The target is MobC, a relaxosome protein from Pseudomonadota that helps mobilize plasmids for transfer between bacteria. The site consists of two helical stretches and the loop between them, where hydrophobic side chains lie among polar and mostly positive charged ones.

Target sequence: MAHPIKEKDPTLKKRAGQAGVEANRKIRSKRFEIRFTPEEWVALQQRASEAGASSTAIYARSILLPSNHLADQETKAEHKLRVQLLASLGKIGSNINQIARALNRMKVWNDTTKGMFQELTKIQEGVNTISQLFKEKK

The starting design, an 83-residue minibinder: SEYESFMEFFDEIKASGIEFTEEQEADYRAAKFQLNLLFNDKGDDFGIAVDNIENLLYPIVKDNPKLKKKLKEQIEALRKLEQ

Predicted starting complex, target first:
Amino acid sequence: MAHPIKEKDPTLKKRAGQAGVEANRKIRSKRFEIRFTPEEWVALQQRASEAGASSTAIYARSILLPSNHLADQETKAEHKLRVQLLASLGKIGSNINQIARALNRMKVWNDTTKGMFQELTKIQEGVNTISQLFKEKK
Amino acid sequence: SEYESFMEFFDEIKASGIEFTEEQEADYRAAKFQLNLLFNDKGDDFGIAVDNIENLLYPIVKDNPKLKKKLKEQIEALRKLEQ
């Protein structure tokens, strides 16, 4: 941790882009300073990363001011991953549909093509089930 | 809608007390997939998908005159949508 001032001044340190710094000050206008040893700081950063928090400050605040909401809320990283996974599952489901349509266009209905369609059905049901689990995660 | 009507028919088949074999359960689920495929994106496979639905469901309902008649009605309704 550094002093809030100075010229090594990184009292301006921790500055994100100017817009981000300005927004943070408007939302959380109160601050206090805690100093850590270098080892404590690394450990705190590691715990924040393991918890999936988008920043060390967010993690620390959740420990100091716990709420049931934090236990149910996903981090920014978790949200982005969940969105990406759902999009990938949607693409797989779309690809299964395309294969099924291609199978139909062969205009061949026998035990082999019926069996292929049944397997595609099982795969699509699996995709839907997994997708639903991620949509309902809280 | 024709989709909702056919989905209700699927429910009616399940509620009818017919004991499904393992193959019939797979066919029932595959027929639902065909129906969903048909209404997701209308394409040049429309008539084939309707035929496949009928072929999958007929063996399940063939010995129940009421359901067999309803299958014919539901299939005919789908075929009219193609035109």

All structures and changes in binding described here come from computation, not measurement. Residues numbered above 90 belong to the target, and the rest to the binder. Each trial is made on the working design, the best so far, and compared with it.

## Trial 1: A26R

Ala26, in the binder's second helix, rests against the target's Gln118. What happens to affinity when A26R is introduced?

Predicted affinity holds about steady, and the edit is not kept. Arginine still touches Gln118 and adds a hydrogen bond to it, a gain perhaps offset by the cost of ordering a long, flexible side chain.

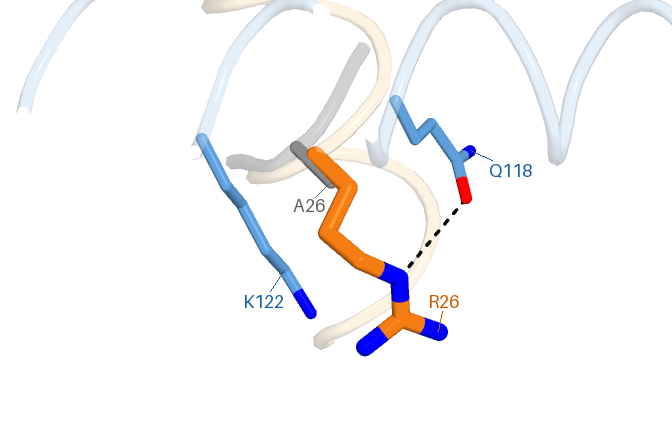
A26R beside the target's Gln118 and Lys122, with the old side chain gray, the new one orange and target residues blue. Dashes in these pictures mark polar contacts in a single prediction; the text follows the consensus of the predictions, so the two can differ.

## Trial 2: D27N+R29V+N52Y

In helix 2, Asp27 forms a salt bridge with Lys114 and a hydrogen bond with Gln118, while Arg29 pairs with Glu125. Asn52, in helix 3, hydrogen-bonds to Asn104 and touches Trp109. Does the binder bind better with D27N+R29V+N52Y?

No, it is predicted to bind far worse, and no reliable complex emerges. Removing two salt bridges and putting a bulky ring at a polar contact could each hurt, but their effects cannot be separated here.

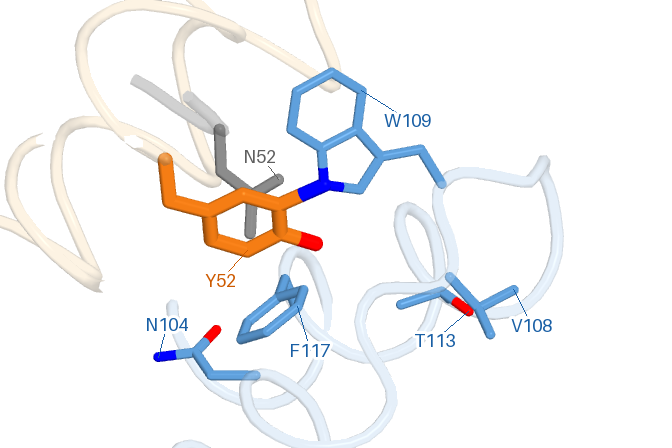
N52Y with the target's Asn104, Trp109 and Phe117.

## Trial 3: D44L

Asp44, in the loop between the binder's second and third helices, forms a salt bridge with Arg105. What verdict describes the effect of D44L on binding?

Decline, and the predicted drop is large. The binder can no longer be placed with confidence. Leucine cannot pair with arginine, which suggests that the negative charge here matters.

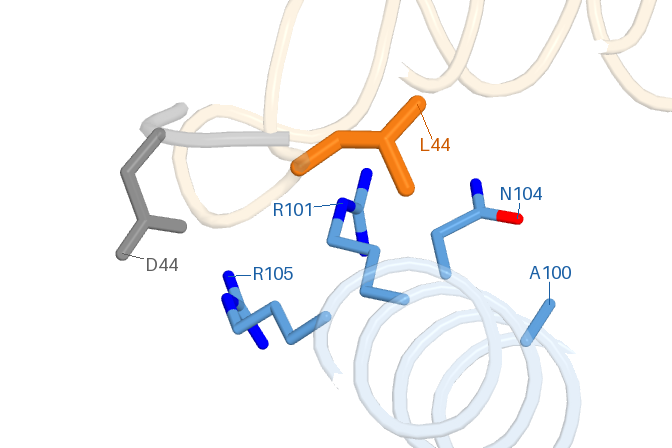
D44L, overlaid on the working design's pose, near the target's Arg101, Asn104 and Arg105.

## Trial 4: Q34M

Gln34, in helix 2, hydrogen-bonds to Asn104 and lies against Phe117. If Q34M is the only difference, does binding remain the same?

No, it is predicted to increase, and Q34M joins the working design. Methionine gives up the hydrogen bond but stays against Phe117, while the binder's Phe33 leaves that ring and Ala30 meets Gln118. A flexible, nonpolar side chain probably suits the aromatic neighbour better than an amide does.

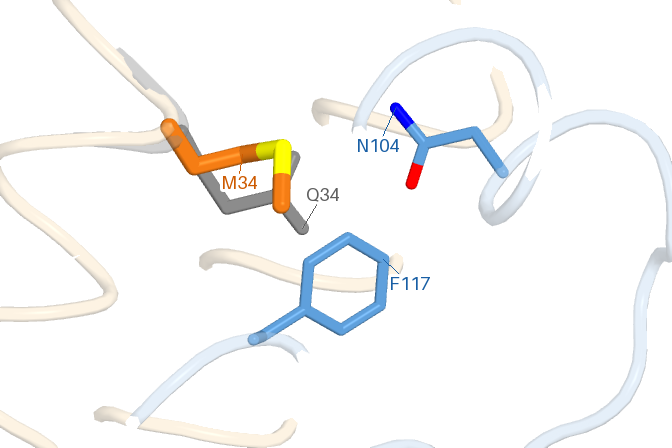
Q34M with the target's Asn104 and Phe117.

## Trial 5: E23T+D41W+A49N

Glu23, in helix 2, pairs with Lys114 and hydrogen-bonds to Gln118. Asp41, in the loop, has a backbone hydrogen bond with Arg101, and Ala49, in helix 3, grazes Asn104. Is binding stronger or weaker with E23T+D41W+A49N?

Much weaker, by prediction, with no dependable pose. Losing two acids that face a positive surface is a plausible cause, though no single edit can be blamed.

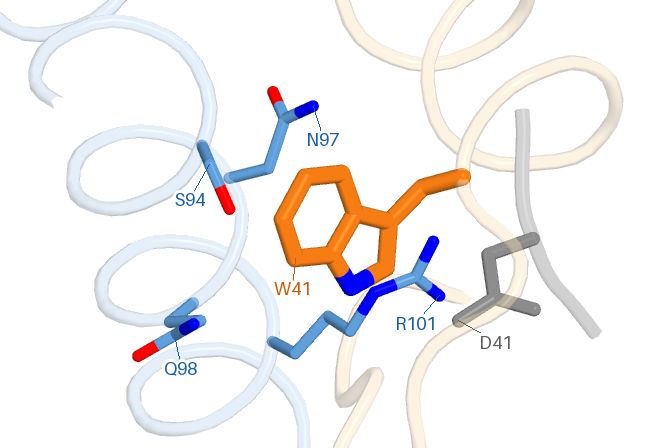
D41W, overlaid on the working design's pose, near the target's Asn97, Gln98 and Arg101.

## Trial 6: N55V

Asn55, in helix 3, lies against Trp109 in the target's loop. With N55V, does the binder lose grip, keep it or gain it?

Its modelled grip loosens sharply. Valine still touches Trp109, and only the contact between Ala30 and Gln118 disappears. The contacts do not explain so large a fall.

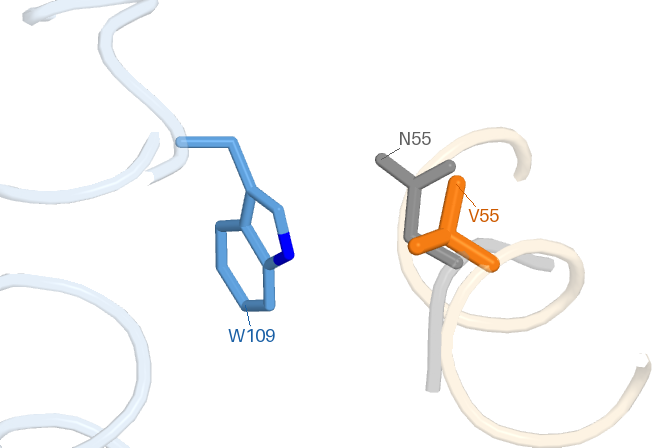
N55V beside the target's Trp109.

## Trial 7: A49V

Ala49, in helix 3, only just reaches Asn104. What happens to affinity with A49V?

Computed affinity falls steeply. Valine presses on Asn104 and new contacts appear elsewhere, including Met34 with Trp109. However, Asp45 loses its hydrogen bond to Asn104, Glu23 loses its bond to Gln118, and Ala30 leaves Gln118. The added bulk seems to buy packing at the expense of polar contacts.

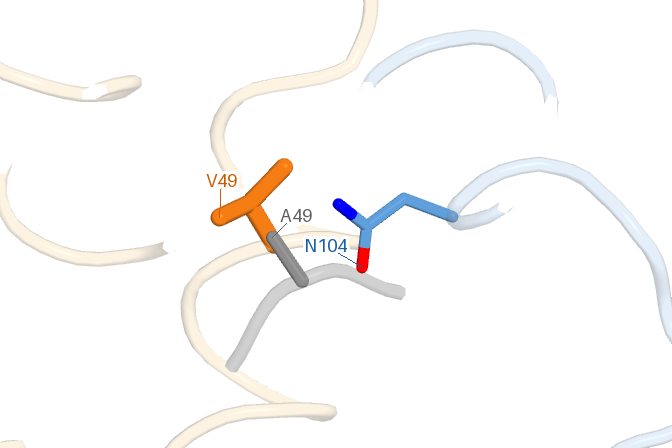
A49V beside the target's Asn104.

## Trial 8: D45T

Asp45, in the binder's loop, nestles against Arg101 and Asn104, with a salt bridge to the first and a hydrogen bond to the second. Does D45T make the binder bind better?

No, predicted binding is worse. Threonine touches Asn104 and Arg105 but makes neither bond, and the backbone hydrogen bonds linking Leu37 and Asp41 with Arg101 also go. The aspartate may hold that arginine in place for its neighbours.

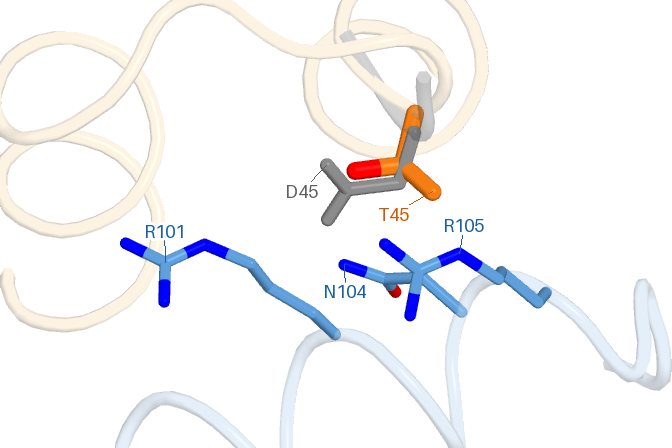
D45T with the target's Arg101, Asn104 and Arg105.

## Trial 9: N55I

Asn55 still sits against Trp109 in the working design. What verdict sums up the consequence of N55I?

Decline, a large one in the prediction. Isoleucine scarcely reaches Trp109, Ala30 parts from Gln118, and Phe33 regains Phe117. Valine and isoleucine are both nonpolar and branch next to the backbone, so this helical position may dislike that shape or need a polar group.

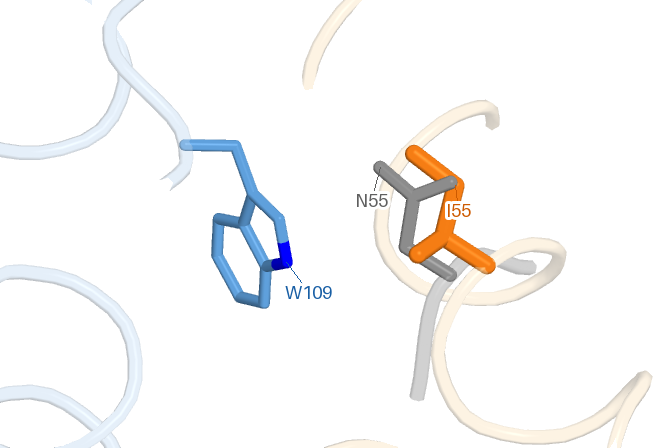
N55I beside the target's Trp109.

## Trial 10: A26L+D45N+L56F

Ala26 touches Gln118, Asp45 bonds with Arg101 and Asn104, and Leu56, in helix 3, rests on Trp109 and Lys114. If A26L+D45N+L56F is all that differs, does binding stay the same?

No, it is expected to decrease. Leu26 extends to Lys122 and Phe56 adds Phe117, but Gln118 loses its contact with Ala30 and its bond with Glu23. Asn45 hydrogen-bonds to the backbone of Asn104 and has no salt bridge to Arg101. That lost charge echoes D45T and may contribute, although the edits are not tested separately.

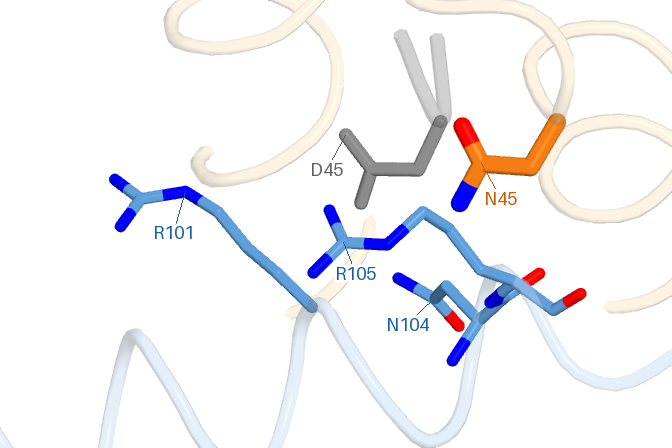
D45N with the target's Arg101, Asn104 and Arg105.

## Trial 11: D27S

Asp27, in helix 2, lies against Lys114, forms a salt bridge with it and hydrogen-bonds to Gln118. Which word fits binding with D27S, stronger or weaker?

Stronger, in the prediction, so D27S is carried forward alongside Q34M. Serine keeps the bond to Gln118 and lets go of Lys114. Since Glu23 already pairs with that lysine, a second acid may cost more in shed water than it earns.

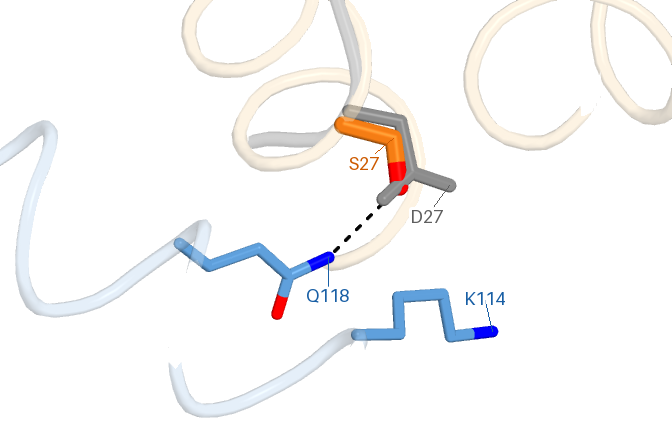
D27S with the target's Lys114 and Gln118.

## Trial 12: F33L+M34Q+L37Y

Along helix 2, Phe33 fits against Ile96, Ala100, Thr121 and Gln124. Met34 touches Asn104 and Phe117, and Leu37 meets Asn97, Ala100 and Arg101. Does F33L+M34Q+L37Y loosen the grip, tighten it or leave it alone?

The predicted grip loosens greatly, leaving no trustworthy pose. M34Q reverses an earlier gain, while shrinking one hydrophobic neighbour and enlarging the other may further spoil the fit.

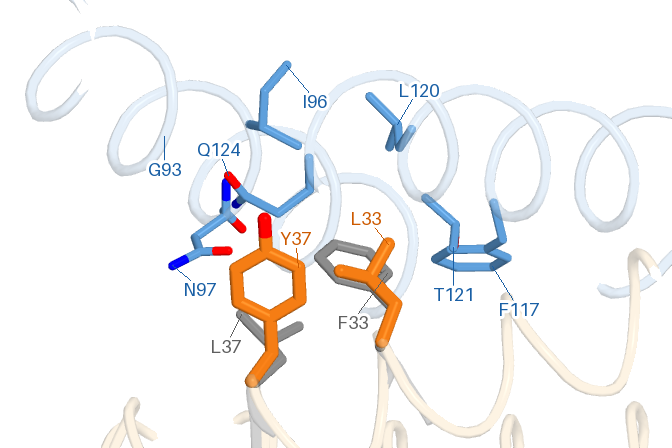
F33L and L37Y, overlaid on the working design's pose, near the target's Ile96, Asn97, Phe117 and Thr121.

## Trial 13: F33S

Phe33 spans both helical stretches of the site, from Ile96 and Ala100 to Thr121 and Gln124. What does F33S do to affinity?

Modelled affinity drops a long way, and the binder shifts. Serine touches Phe117 and hydrogen-bonds to Thr121, while Ala26 and Ser27 slide from Gln118 to Lys114. The large ring probably fills a hollow and sets the position of the whole helix.

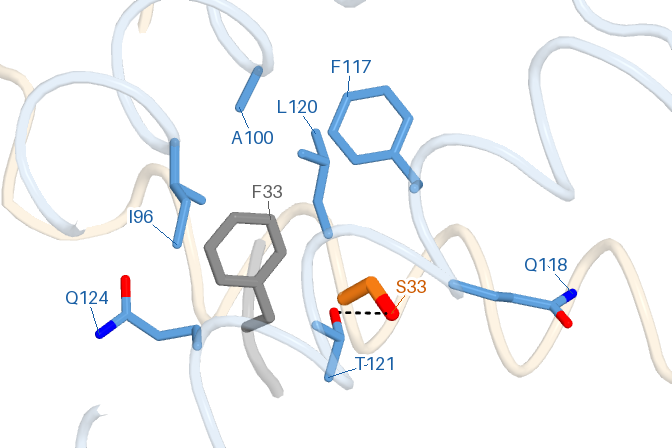
F33S among the target's Ile96, Ala100, Phe117, Thr121 and Gln124.

## Trial 14: G43D

Gly43, in the binder's loop, brushes Arg101. Is binding any better with G43D?

No, it is computed to be worse. Asp43 pairs with Arg105, but Asp44 loses that same partner. Asp41 trades its backbone bond with Arg101 for a salt bridge, and Phe33 leaves Ile96. The extra acid appears largely to reshuffle existing partners, and the loop may miss glycine's flexibility.

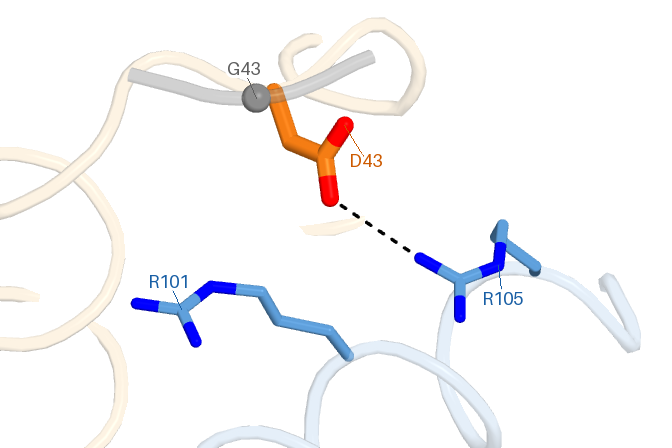
G43D with the target's Arg101 and Arg105.

## Trial 15: E23D+I48S+L56F

Glu23 bonds with Lys114 and Gln118. In helix 3, Ile48 touches Asn104 and Lys107, and Leu56 touches Trp109 and Lys114. What does E23D+I48S+L56F mean for binding?

Improvement, according to the prediction, and all three edits enter the working design. Asp23 keeps both bonds with a shorter side chain. Ser48 gives up Lys107 and hydrogen-bonds to the backbone of Asn104, while Phe56 lies against Trp109 and Phe117. The new bond and the aromatic packing are both plausible causes, but neither is isolated, and L56F also appears in the losing combination of trial 10.

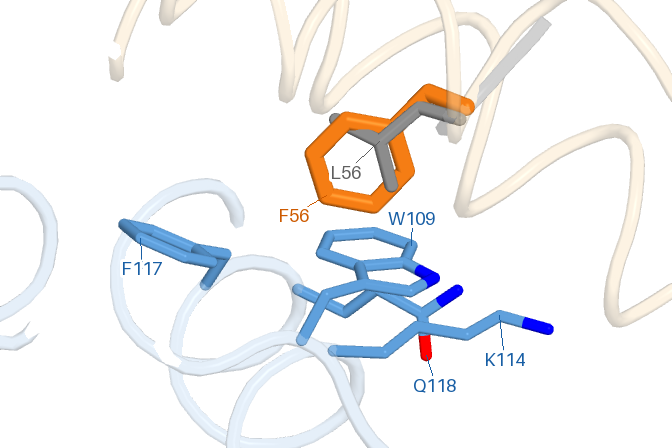
L56F with the target's Trp109, Lys114 and Phe117.

## Trial 16: A30M

Ala30, in helix 2, sits against Gln118. With A30M as the sole difference, is binding unchanged?

No, it is predicted to decrease greatly. Methionine reaches Lys114, Phe117 and Gln118, and Phe33 gains packing too. Yet Asp23 loses its salt bridge, and both Asp23 and Ser27 lose their hydrogen bonds to Gln118. The longer side chain probably wedges these polar partners apart.

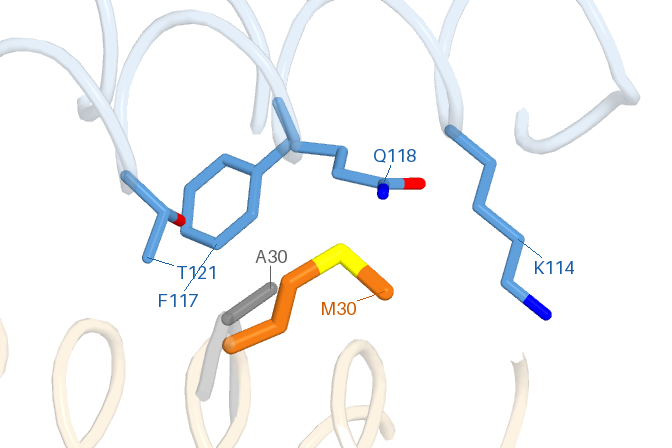
A30M among the target's Lys114, Phe117, Gln118 and Thr121.

## Trial 17: A49Q+N52S+N55D

In helix 3, Ala49 skims Asn104, Asn52 hydrogen-bonds to it while touching Trp109 and Phe117, and Asn55 rests on Trp109. Does A49Q+N52S+N55D make binding stronger or weaker?

Far weaker is the prediction, and the binder's placement is uncertain. The single edits at positions 49 and 55 suggest that both are sensitive, and serine may be too short to stand in for Asn52.

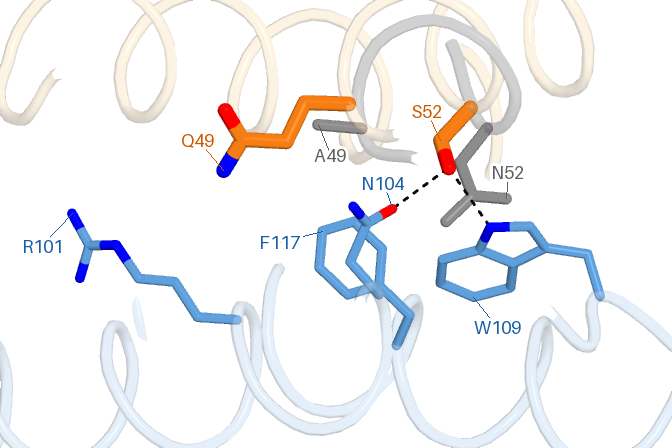
N52S and A49Q with the target's Arg101, Asn104, Trp109 and Phe117.

## Trial 18: M34V+D41R+N52D

Met34 and Asn52 both contact Asn104 and Phe117, with Asn52 also on Trp109, and Asp41 has its backbone bond with Arg101. Does the binder lose or gain grip with M34V+D41R+N52D?

It is predicted to lose a great deal, with no convincing arrangement on the target. Valine lacks methionine's reach, Arg41 could repel Arg101, and Asp52 brings a charge next to aromatic rings. Any of these may contribute.

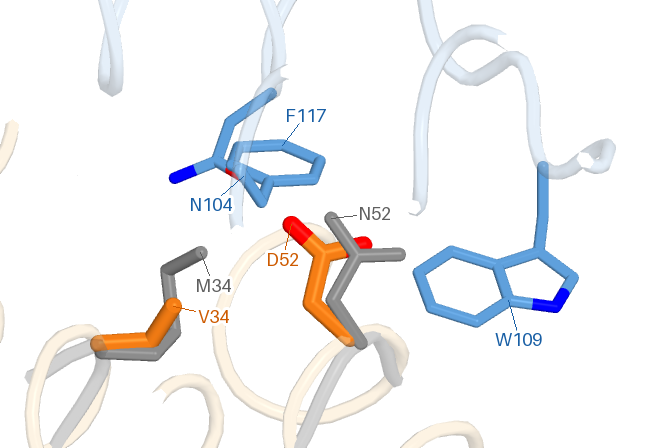
N52D and M34V, overlaid on the working design's pose, near the target's Asn104, Trp109 and Phe117.

## Trial 19: L37P

Leu37, late in helix 2, lies across Asn97, Ala100 and Arg101. What becomes of affinity with L37P?

Predicted affinity falls sharply, and no reliable complex is found. Proline lacks the backbone hydrogen that a helix needs, so it likely distorts the helix as well as removing leucine's packing.

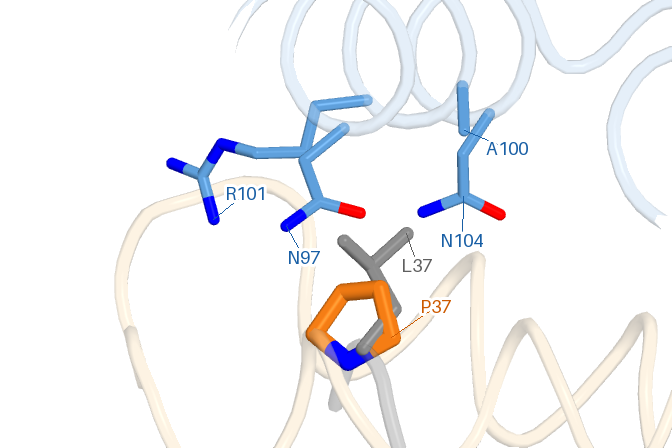
L37P with the target's Asn97, Ala100, Arg101 and Asn104.

## What MobC wants from a binder

The best design is the one from trial 15, which differs from the start by E23D+D27S+Q34M+I48S+L56F. It is predicted to bind far better than the starting design, and its interface is modelled with confidence.

Final sequence: SEYESFMEFFDEIKASGIEFTEDQEASYRAAKFMLNLLFNDKGDDFGSAVDNIENFLYPIVKDNPKLKKKLKEQIEALRKLEQ

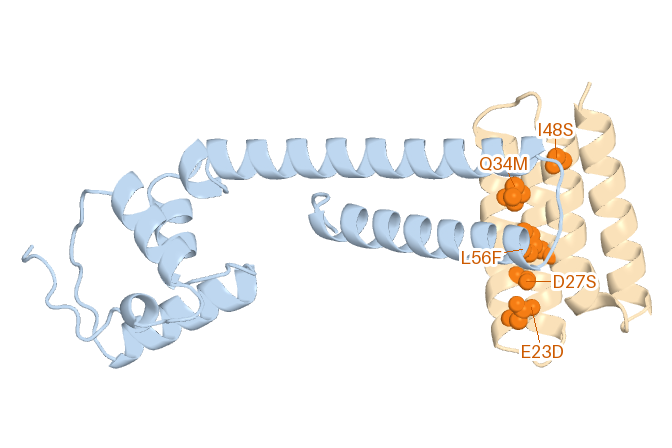
The final complex, with the target pale blue, the binder pale orange and the side chains that differ from the start as orange spheres.

The predictions favor a hydrophobic centre on the binder: a large ring at position 33 spanning the site, leucine at 37 against Ala100, and methionine at 34 against Phe117. Beside it, Asn52, Asn55 and Phe56 cover the target's Trp109, although Phe56 is supported only in company with Asp23 and Ser48.

Around that centre, they favor well-placed polar groups. The loop acids Asp44 and Asp45 answer the target's Arg105 and Arg101, an acid at 23 meets Lys114, and Arg29 pairs with Glu125. A small, neutral serine at 27 serves Gln118, while Asp45, Ser48 and Asn52 hydrogen-bond to Asn104.

They disfavor added bulk at Ala30 or Ala49, valine or isoleucine at 55, serine at 33, proline at 37, neutralizing Asp44 or Asp45, and another acid in place of Gly43. On this surface, extra packing is not predicted to pay when it displaces the polar contacts with Arg101, Asn104, Lys114 and Gln118.